User: Which surface of the bacterial phosphocarrier protein HPr does this nanobody cover?

Target: MTEQTRTVLITNRRGLHARASAKFVTLASTQPCEVRVAKDGSTVTGTSIMGLMMLGAAMGDTITISAAGDGADVTVEALAALVEAKFGED

Starting nanobody: EVQLVESGGGVVQPGGSLRLSCAASGFTGIIDTMYWYRQAAGIERELIASIYEGGVTYYVDSVKGRFTISRDNSENTMYLQMNSLRAEDTGLYYCAAMILERGRFGMYWGQGTLVTVSS

This is the structural model for those sequences.
């Protein structure tokens, strides 16, 4: 099983708040692989808005996006791109 | 229903240019994000560029400086200007959009337009 991971810095002002988490979940749900997100030793599914918000990722924090299986590399890249684009907000 | 229609694909020589278009219709909400993906034969489709409602853009390294994504929110249309094309850019190019309707996001895909960079 080929696991891919990408660690990204949160740079939008509101961090992984409800709207950002909803965008993440929507994108993650269309990917070929199951997505997981980790912060500070906690891991949640990338398709749970509540789980993502409970990570408490704020501006300046890092999160680790992971996926395994066929298409994992394109999956983590797509989700990392969303985070690096500040979820399309300030 | 939501429709995304790509156009502008074709055959071009290395070093050439193409401009792709994607027109979105069939919704009453806001297009939050539009994307270009590409798929070469035998490979999973990959994100190459995205543009957000506020104009923030993202590009993968392999296309930075060569491709430019833009959008016209009044026409719900996105463009991809592709310059300095290479054989490795050959593939099926998909438009995608994340659309917010009634407080919910949905993700939608076009049918794709073929770009062939001949050698």
């Amino acid at each position: 099983m080929t696991e891919q991971t990408r660690t990204v810095l949160i740079t939008n002002r509101r961090g992984l708040h409800a709207r950002a988490s909803a965008k993440f979940v929507t994108l993650a749900s269309t990917q070929p692989c199951e997505v997981r997100v980790a912060k500070d030793g906690s891991t949640v599914t990338g398709t749970s808005i509540m789980g993502l918000m409970m990570l408490g990722a704020a501006m300046g924090d890092t999160i680790t996006i992971s996926a395994a299986g066929d298409g994992a590399d394109v999956t983590v890249e797509a989700l990392a791109a969303l985070v690096e684009a500040k979820f399309g907000e300030d | 229903e939501v429709q995304l229609v790509e156009s502008g694909g074709g055959v071009v020589q290395p070093g050439g240019s193409l401009r792709l278009s994607c027109a979105a219709s069939g919704f009453t909400g806001i297009i939050d994000t539009m994307y270009w993906y590409r798929q070469a034969a035998g490979i999973e489709r990959e994100l190459i560029a995205s543009i957000y409602e506020g104009g923030v853009t993202y590009y993968v390294d392999s296309v930075k400086g060569r491709f430019t994504i833009s959008r016209d929110n009044s026409e719900n249309t996105m463009y991809l200007q592709m310059n300095s094309l290479r054989a490795e850019d050959t593939g099926l190019y998909y438009c995608a959009a994340m659309i917010l309707e009634r407080g919910r996001f949905g993700m939608y895909w076009g049918q794709g337009t073929l770009v062939t960079v001949s050698s």

Model: It covers a mostly helical face, formed by target residues R19 to T30 and V74 to A85, plus the adjoining loop around F87 and G88. Both chains are numbered sequentially, with no antibody numbering scheme. Every structure and binding outcome here is computed rather than measured.

Each candidate makes one replacement in the incumbent, the best nanobody so far, and only advantageous replacements carry forward.

User: What does Y52L do?

Model: Y52L is predicted to be severely damaging. This CDR2 tyrosine rests against target L82, A85, F87 and G88. With leucine there is no reliable binding pose, which suggests that the broad ring helps anchor the nanobody.

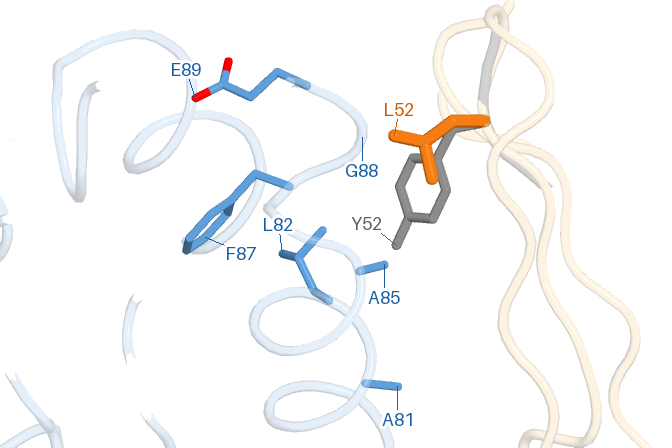
Y52L is overlaid on the earlier pose, with the old side chain gray, the new one orange and target residues, including L82, A85 and F87, blue. Dashes in these pictures mark polar contacts in a single prediction; the description keeps to bonds found in a majority of the models.

User: And F105L, in CDR3?

Model: The prediction for F105L is damaging. Phenylalanine lies along target R19, A22, K23 and T26, while leucine keeps only K23 and T26. The smaller side chain probably covers too little of the helix.

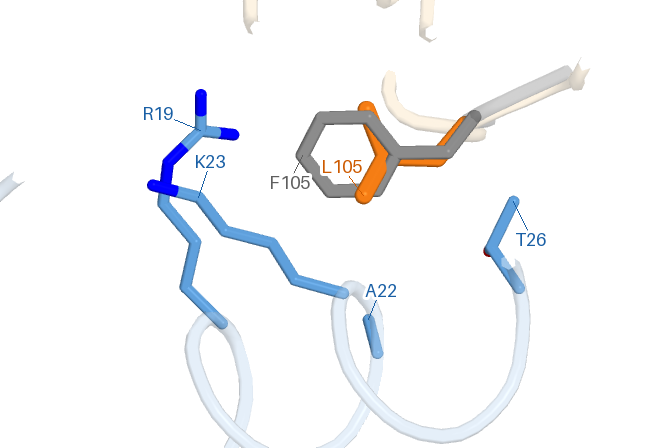
F105L is shown with target R19, A22, K23 and T26.

User: How does V56R fare?

Model: V56R is predicted to be advantageous and enters the incumbent. Valine, in CDR2, contacts only target A85. Arginine packs against A85 and K86, hydrogen-bonds to the backbone of A85 and E89, and forms a salt bridge with D90. These gains appear to outweigh the nearby positive charge of K86.

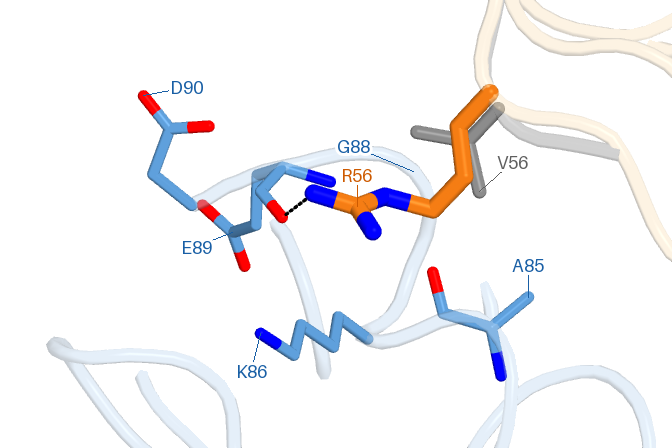
V56R appears beside target A85, K86, E89 and D90.

User: What about G106V?

Model: G106V is computed to be advantageous, so it joins V56R. Either residue at this CDR3 position only grazes target T26. Elsewhere, binder E44 gains packing against target P32, and binder D32 loses its packing against target K23. The contacts offer no clear explanation, though valine may restrain a loop that glycine leaves flexible.

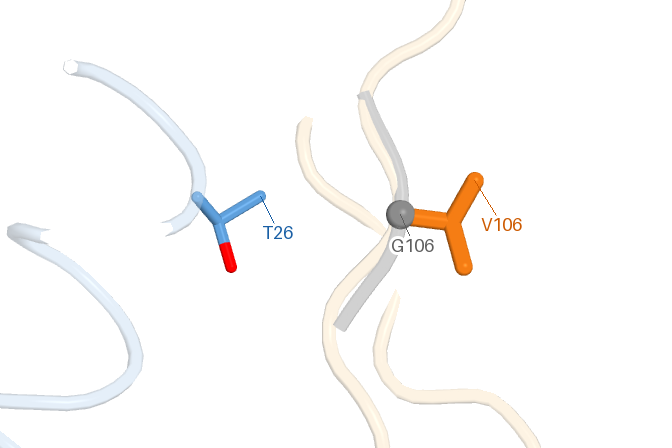
G106V is drawn with target T26.

User: What happens with R56Y?

Model: R56Y is predicted to be damaging, so arginine stays. Tyrosine touches only target A85, and binder Y52 also loses contact with target F87. The ring apparently cannot replace arginine's polar bonds to the target's tail.

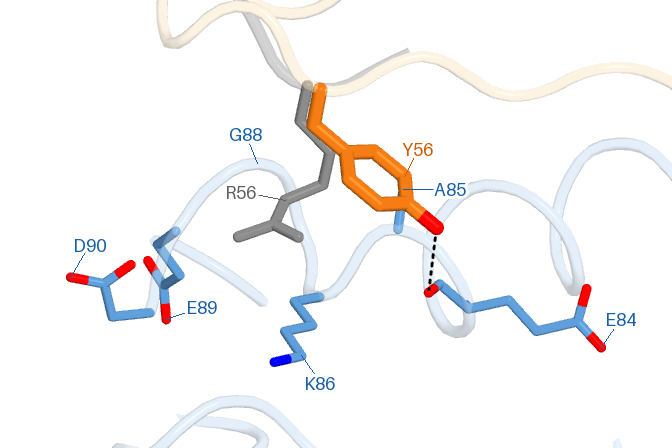
Target A85, K86, E89 and D90 are shown around R56Y.

User: Does R104L change anything?

Model: R104L is predicted to be tolerated, with no real change, and the incumbent stands. Neither residue at this CDR3 position keeps a lasting contact with HPr, which probably explains the indifference.

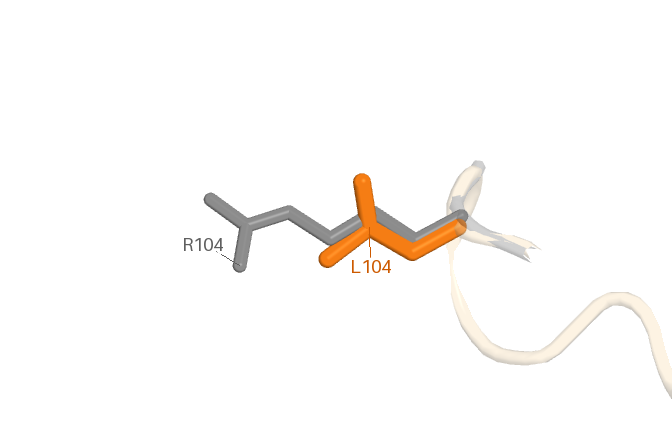
R104L is shown with no target residue near enough to draw.

User: And R102S?

Model: The modelled effect of R102S is neutral, so it is tolerated but not adopted. Neither arginine nor serine consistently reaches the target from this part of CDR3, so the charge seems dispensable.

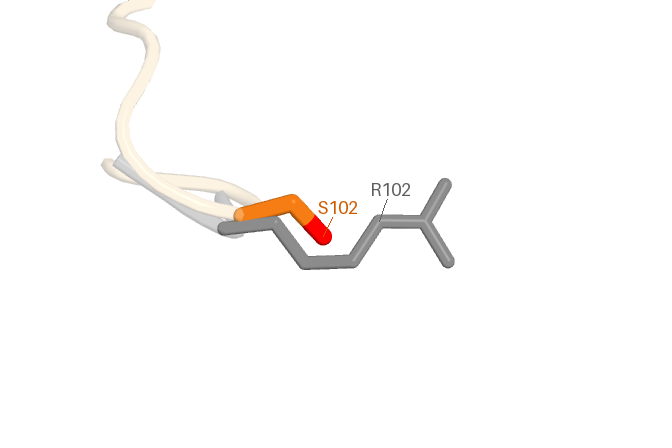
R102S appears without any target residue in drawing range.

User: What comes of F105Y?

Model: F105Y is predicted to be tolerated, level with the incumbent, which keeps phenylalanine. Tyrosine preserves the contacts with target R19, A22, K23 and T26, and binder D32 regains packing against K23. The shared ring seems to do the work, with little added by the hydroxyl.

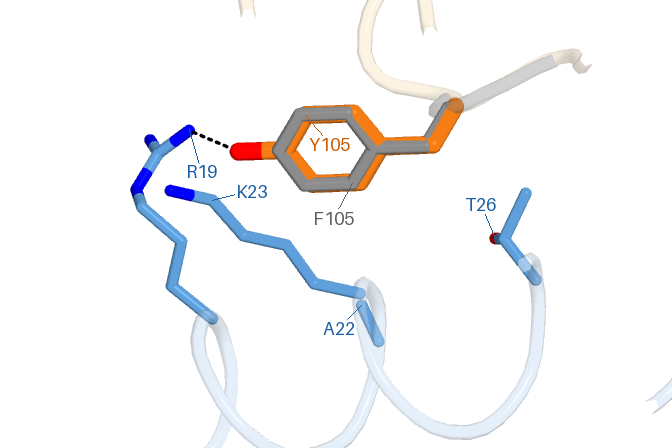
F105Y is drawn alongside target R19, A22, K23 and T26.

User: How about Y58Q?

Model: Y58Q comes out as damaging in the predictions. In the incumbent, this CDR2 tyrosine sits against target A81, while glutamine reaches both A81 and A85. The added neighbor does not explain the decline, but a flexible amide may cover this nonpolar patch less well than a ring.

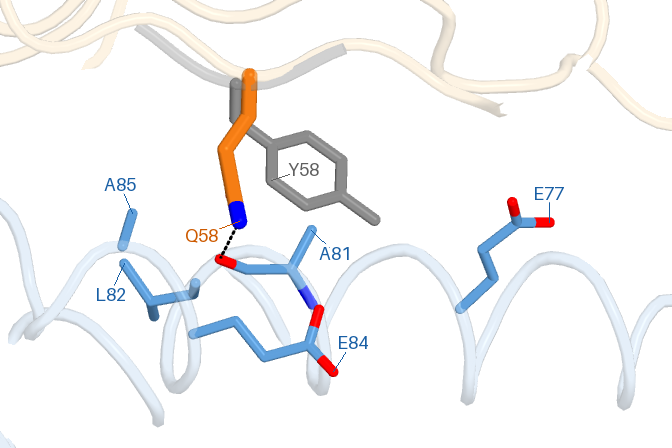
Y58Q is shown near target E77, A81 and A85.

User: What does Y52M do?

Model: Y52M is predicted to be highly damaging. Methionine retains target A85, F87 and G88 but loses L82. Taken with the leucine candidate, this suggests that hydrophobicity alone is insufficient and that tyrosine's shape matters.

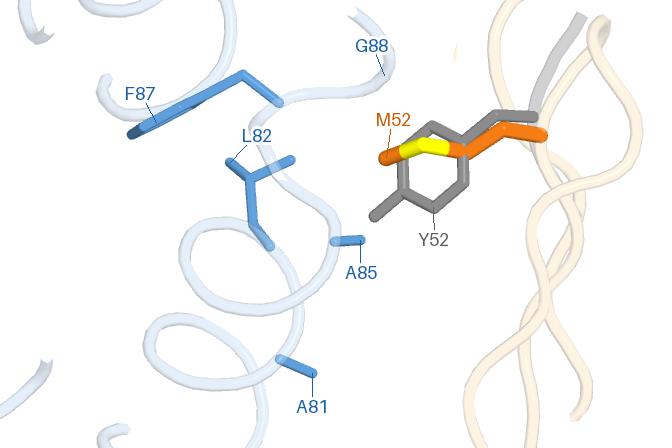
Y52M appears with target L82, A85, F87 and G88.

User: And T33I, in CDR1?

Model: Predicted to be advantageous, T33I is carried forward with V56R and G106V. Threonine has no persistent target contact, whereas isoleucine brushes target L82. It may extend the nonpolar surface there, although so light a touch is only a partial explanation.

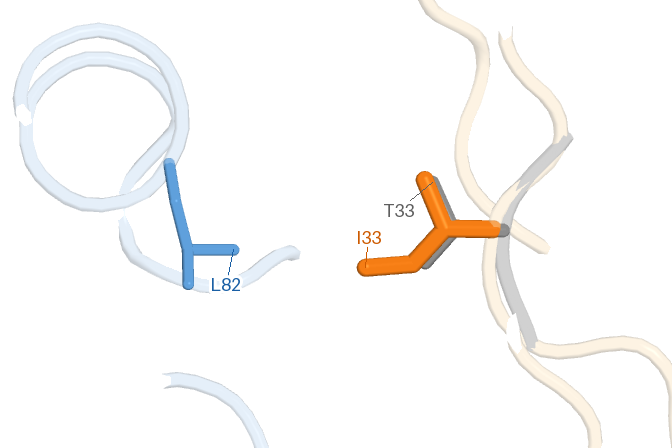
T33I is drawn beside target L82.

User: How does M98E fare?

Model: M98E is predicted to be severely damaging. This CDR3 methionine nestles against target K23, T26 and L27, and the glutamate candidate has no dependable pose. Despite the nearby lysine, placing a charge against a largely nonpolar patch is probably costly.

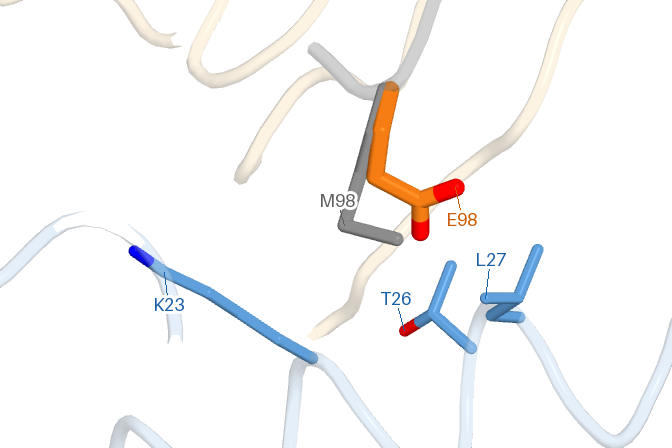
M98E is overlaid on the earlier pose with target K23, T26 and L27.

User: What about Y52L on the present incumbent?

Model: Y52L is again predicted to be severely damaging. Tyrosine's packing against target L82, A85, F87 and G88 gives way to an uncertain pose. The adopted replacements apparently cannot compensate for losing it.

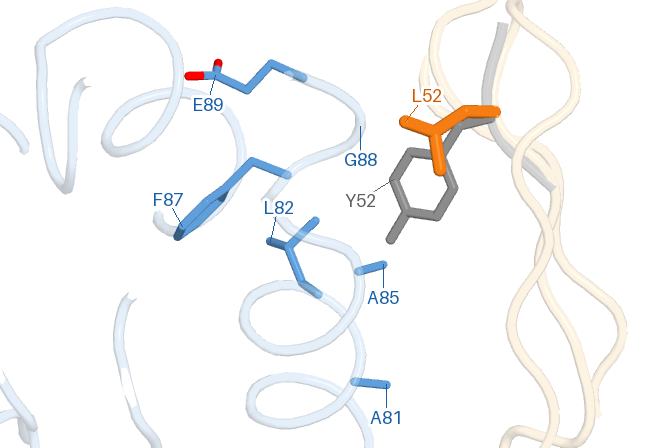
Y52L is superimposed on the incumbent's pose beside target L82, A85, F87 and G88.

User: What happens with Y35I?

Model: The predictions make Y35I strongly damaging. This CDR1 tyrosine only skims target L27, and isoleucine holds no stable contact. So small a loss does not account for the outcome; the ring may instead support neighboring binder residues.

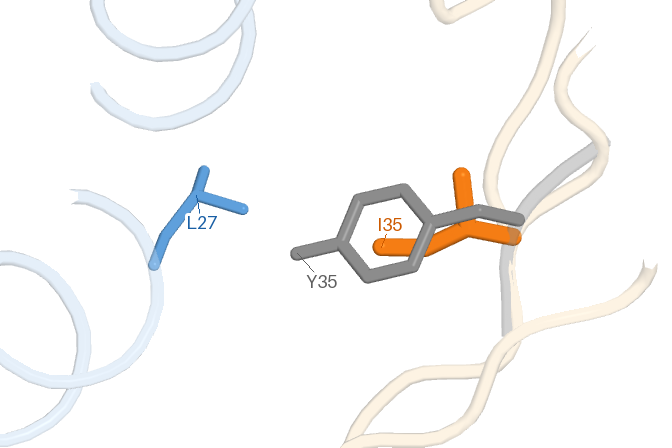
Y35I is shown with target L27.

User: And F105I?

Model: F105I is expected to be very damaging. Isoleucine keeps target A22, K23 and T26 but loses R19. New packing of binder L47 against target A78, and binder M107 against target L27, does not rescue it. With leucine also damaging and tyrosine tolerated, the site seems to prefer an aromatic ring that reaches R19.

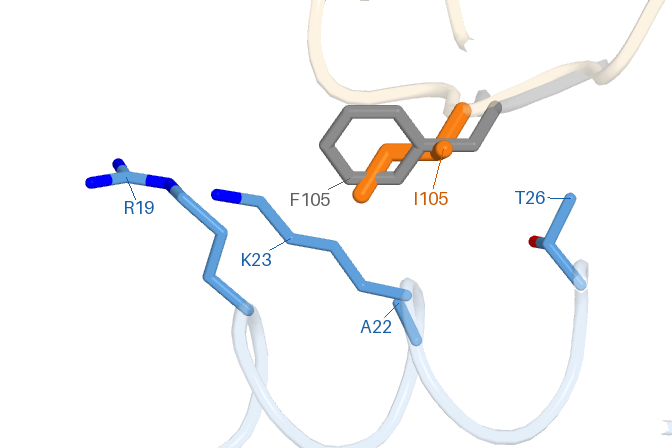
Target R19, A22, K23 and T26 are drawn around F105I.

User: What comes of L100Y?

Model: L100Y is predicted to be tolerated, without gain, so leucine remains. Both side chains touch target R19 only lightly, suggesting that this CDR3 position is peripheral.

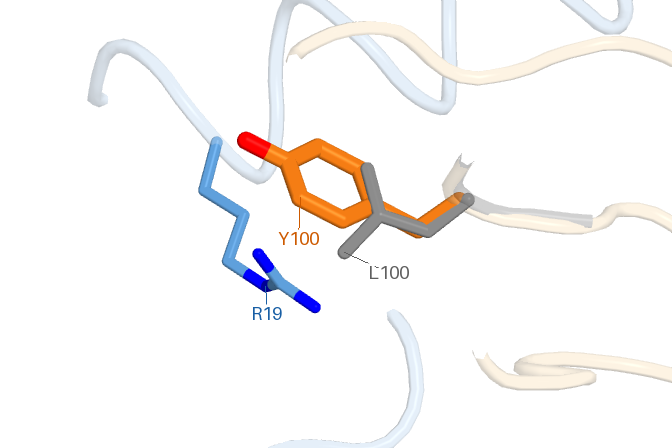
L100Y appears next to target R19.

User: How about V106I?

Model: V106I is tolerated in the predictions, with essentially no difference, and valine stays. Isoleucine grazes target T26 just as valine does. Both branch close to the backbone, which fits the idea that they restrain the loop more than glycine.

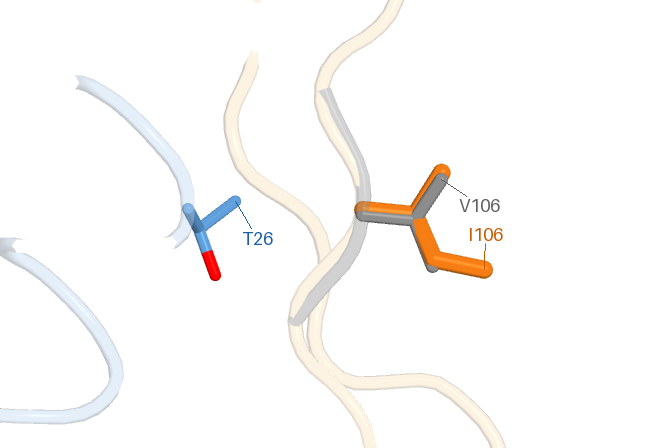
V106I is shown beside target T26.

User: Which design is best overall?

Model: The nanobody carrying T33I, V56R and G106V is predicted to be far better than the start, and its interface is modelled with confidence.

Final nanobody: EVQLVESGGGVVQPGGSLRLSCAASGFTGIIDIMYWYRQAAGIERELIASIYEGGRTYYVDSVKGRFTISRDNSENTMYLQMNSLRAEDTGLYYCAAMILERGRFVMYWGQGTLVTVSS

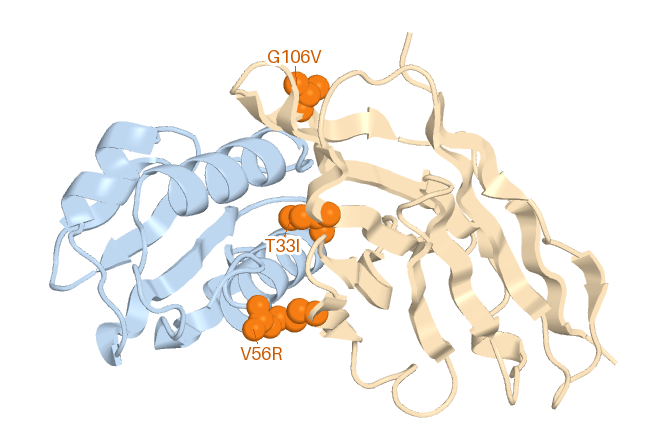
The final complex shows HPr in pale blue and the nanobody in pale orange, with I33, R56 and V106 as orange spheres.

User: What does this target want from a binder?

Model: The predictions favor an aromatic and nonpolar core. On the binder, that means tyrosine at 52 against target L82 and the following loop, phenylalanine or tyrosine at 105 along the helix bearing R19, and methionine at 98 against target K23, T26 and L27. Tyrosine is also preferred at binder positions 35 and 58, and in the final model Y58 hydrogen-bonds to target E77.

Around that core, they favor isoleucine at 33, valine or isoleucine at 106, and arginine at 56. In the final model R56 keeps its hydrogen bond to the backbone of target E89, though not the salt bridge with D90, while binder D32 pairs with target K23. Binder positions 100, 102 and 104 accept the replacements tried without benefit.

The predictions argue against trading the rings at 35, 52, 58 or 105 for nonaromatic side chains, putting a negative charge at 98, or giving up arginine's polar reach at 56.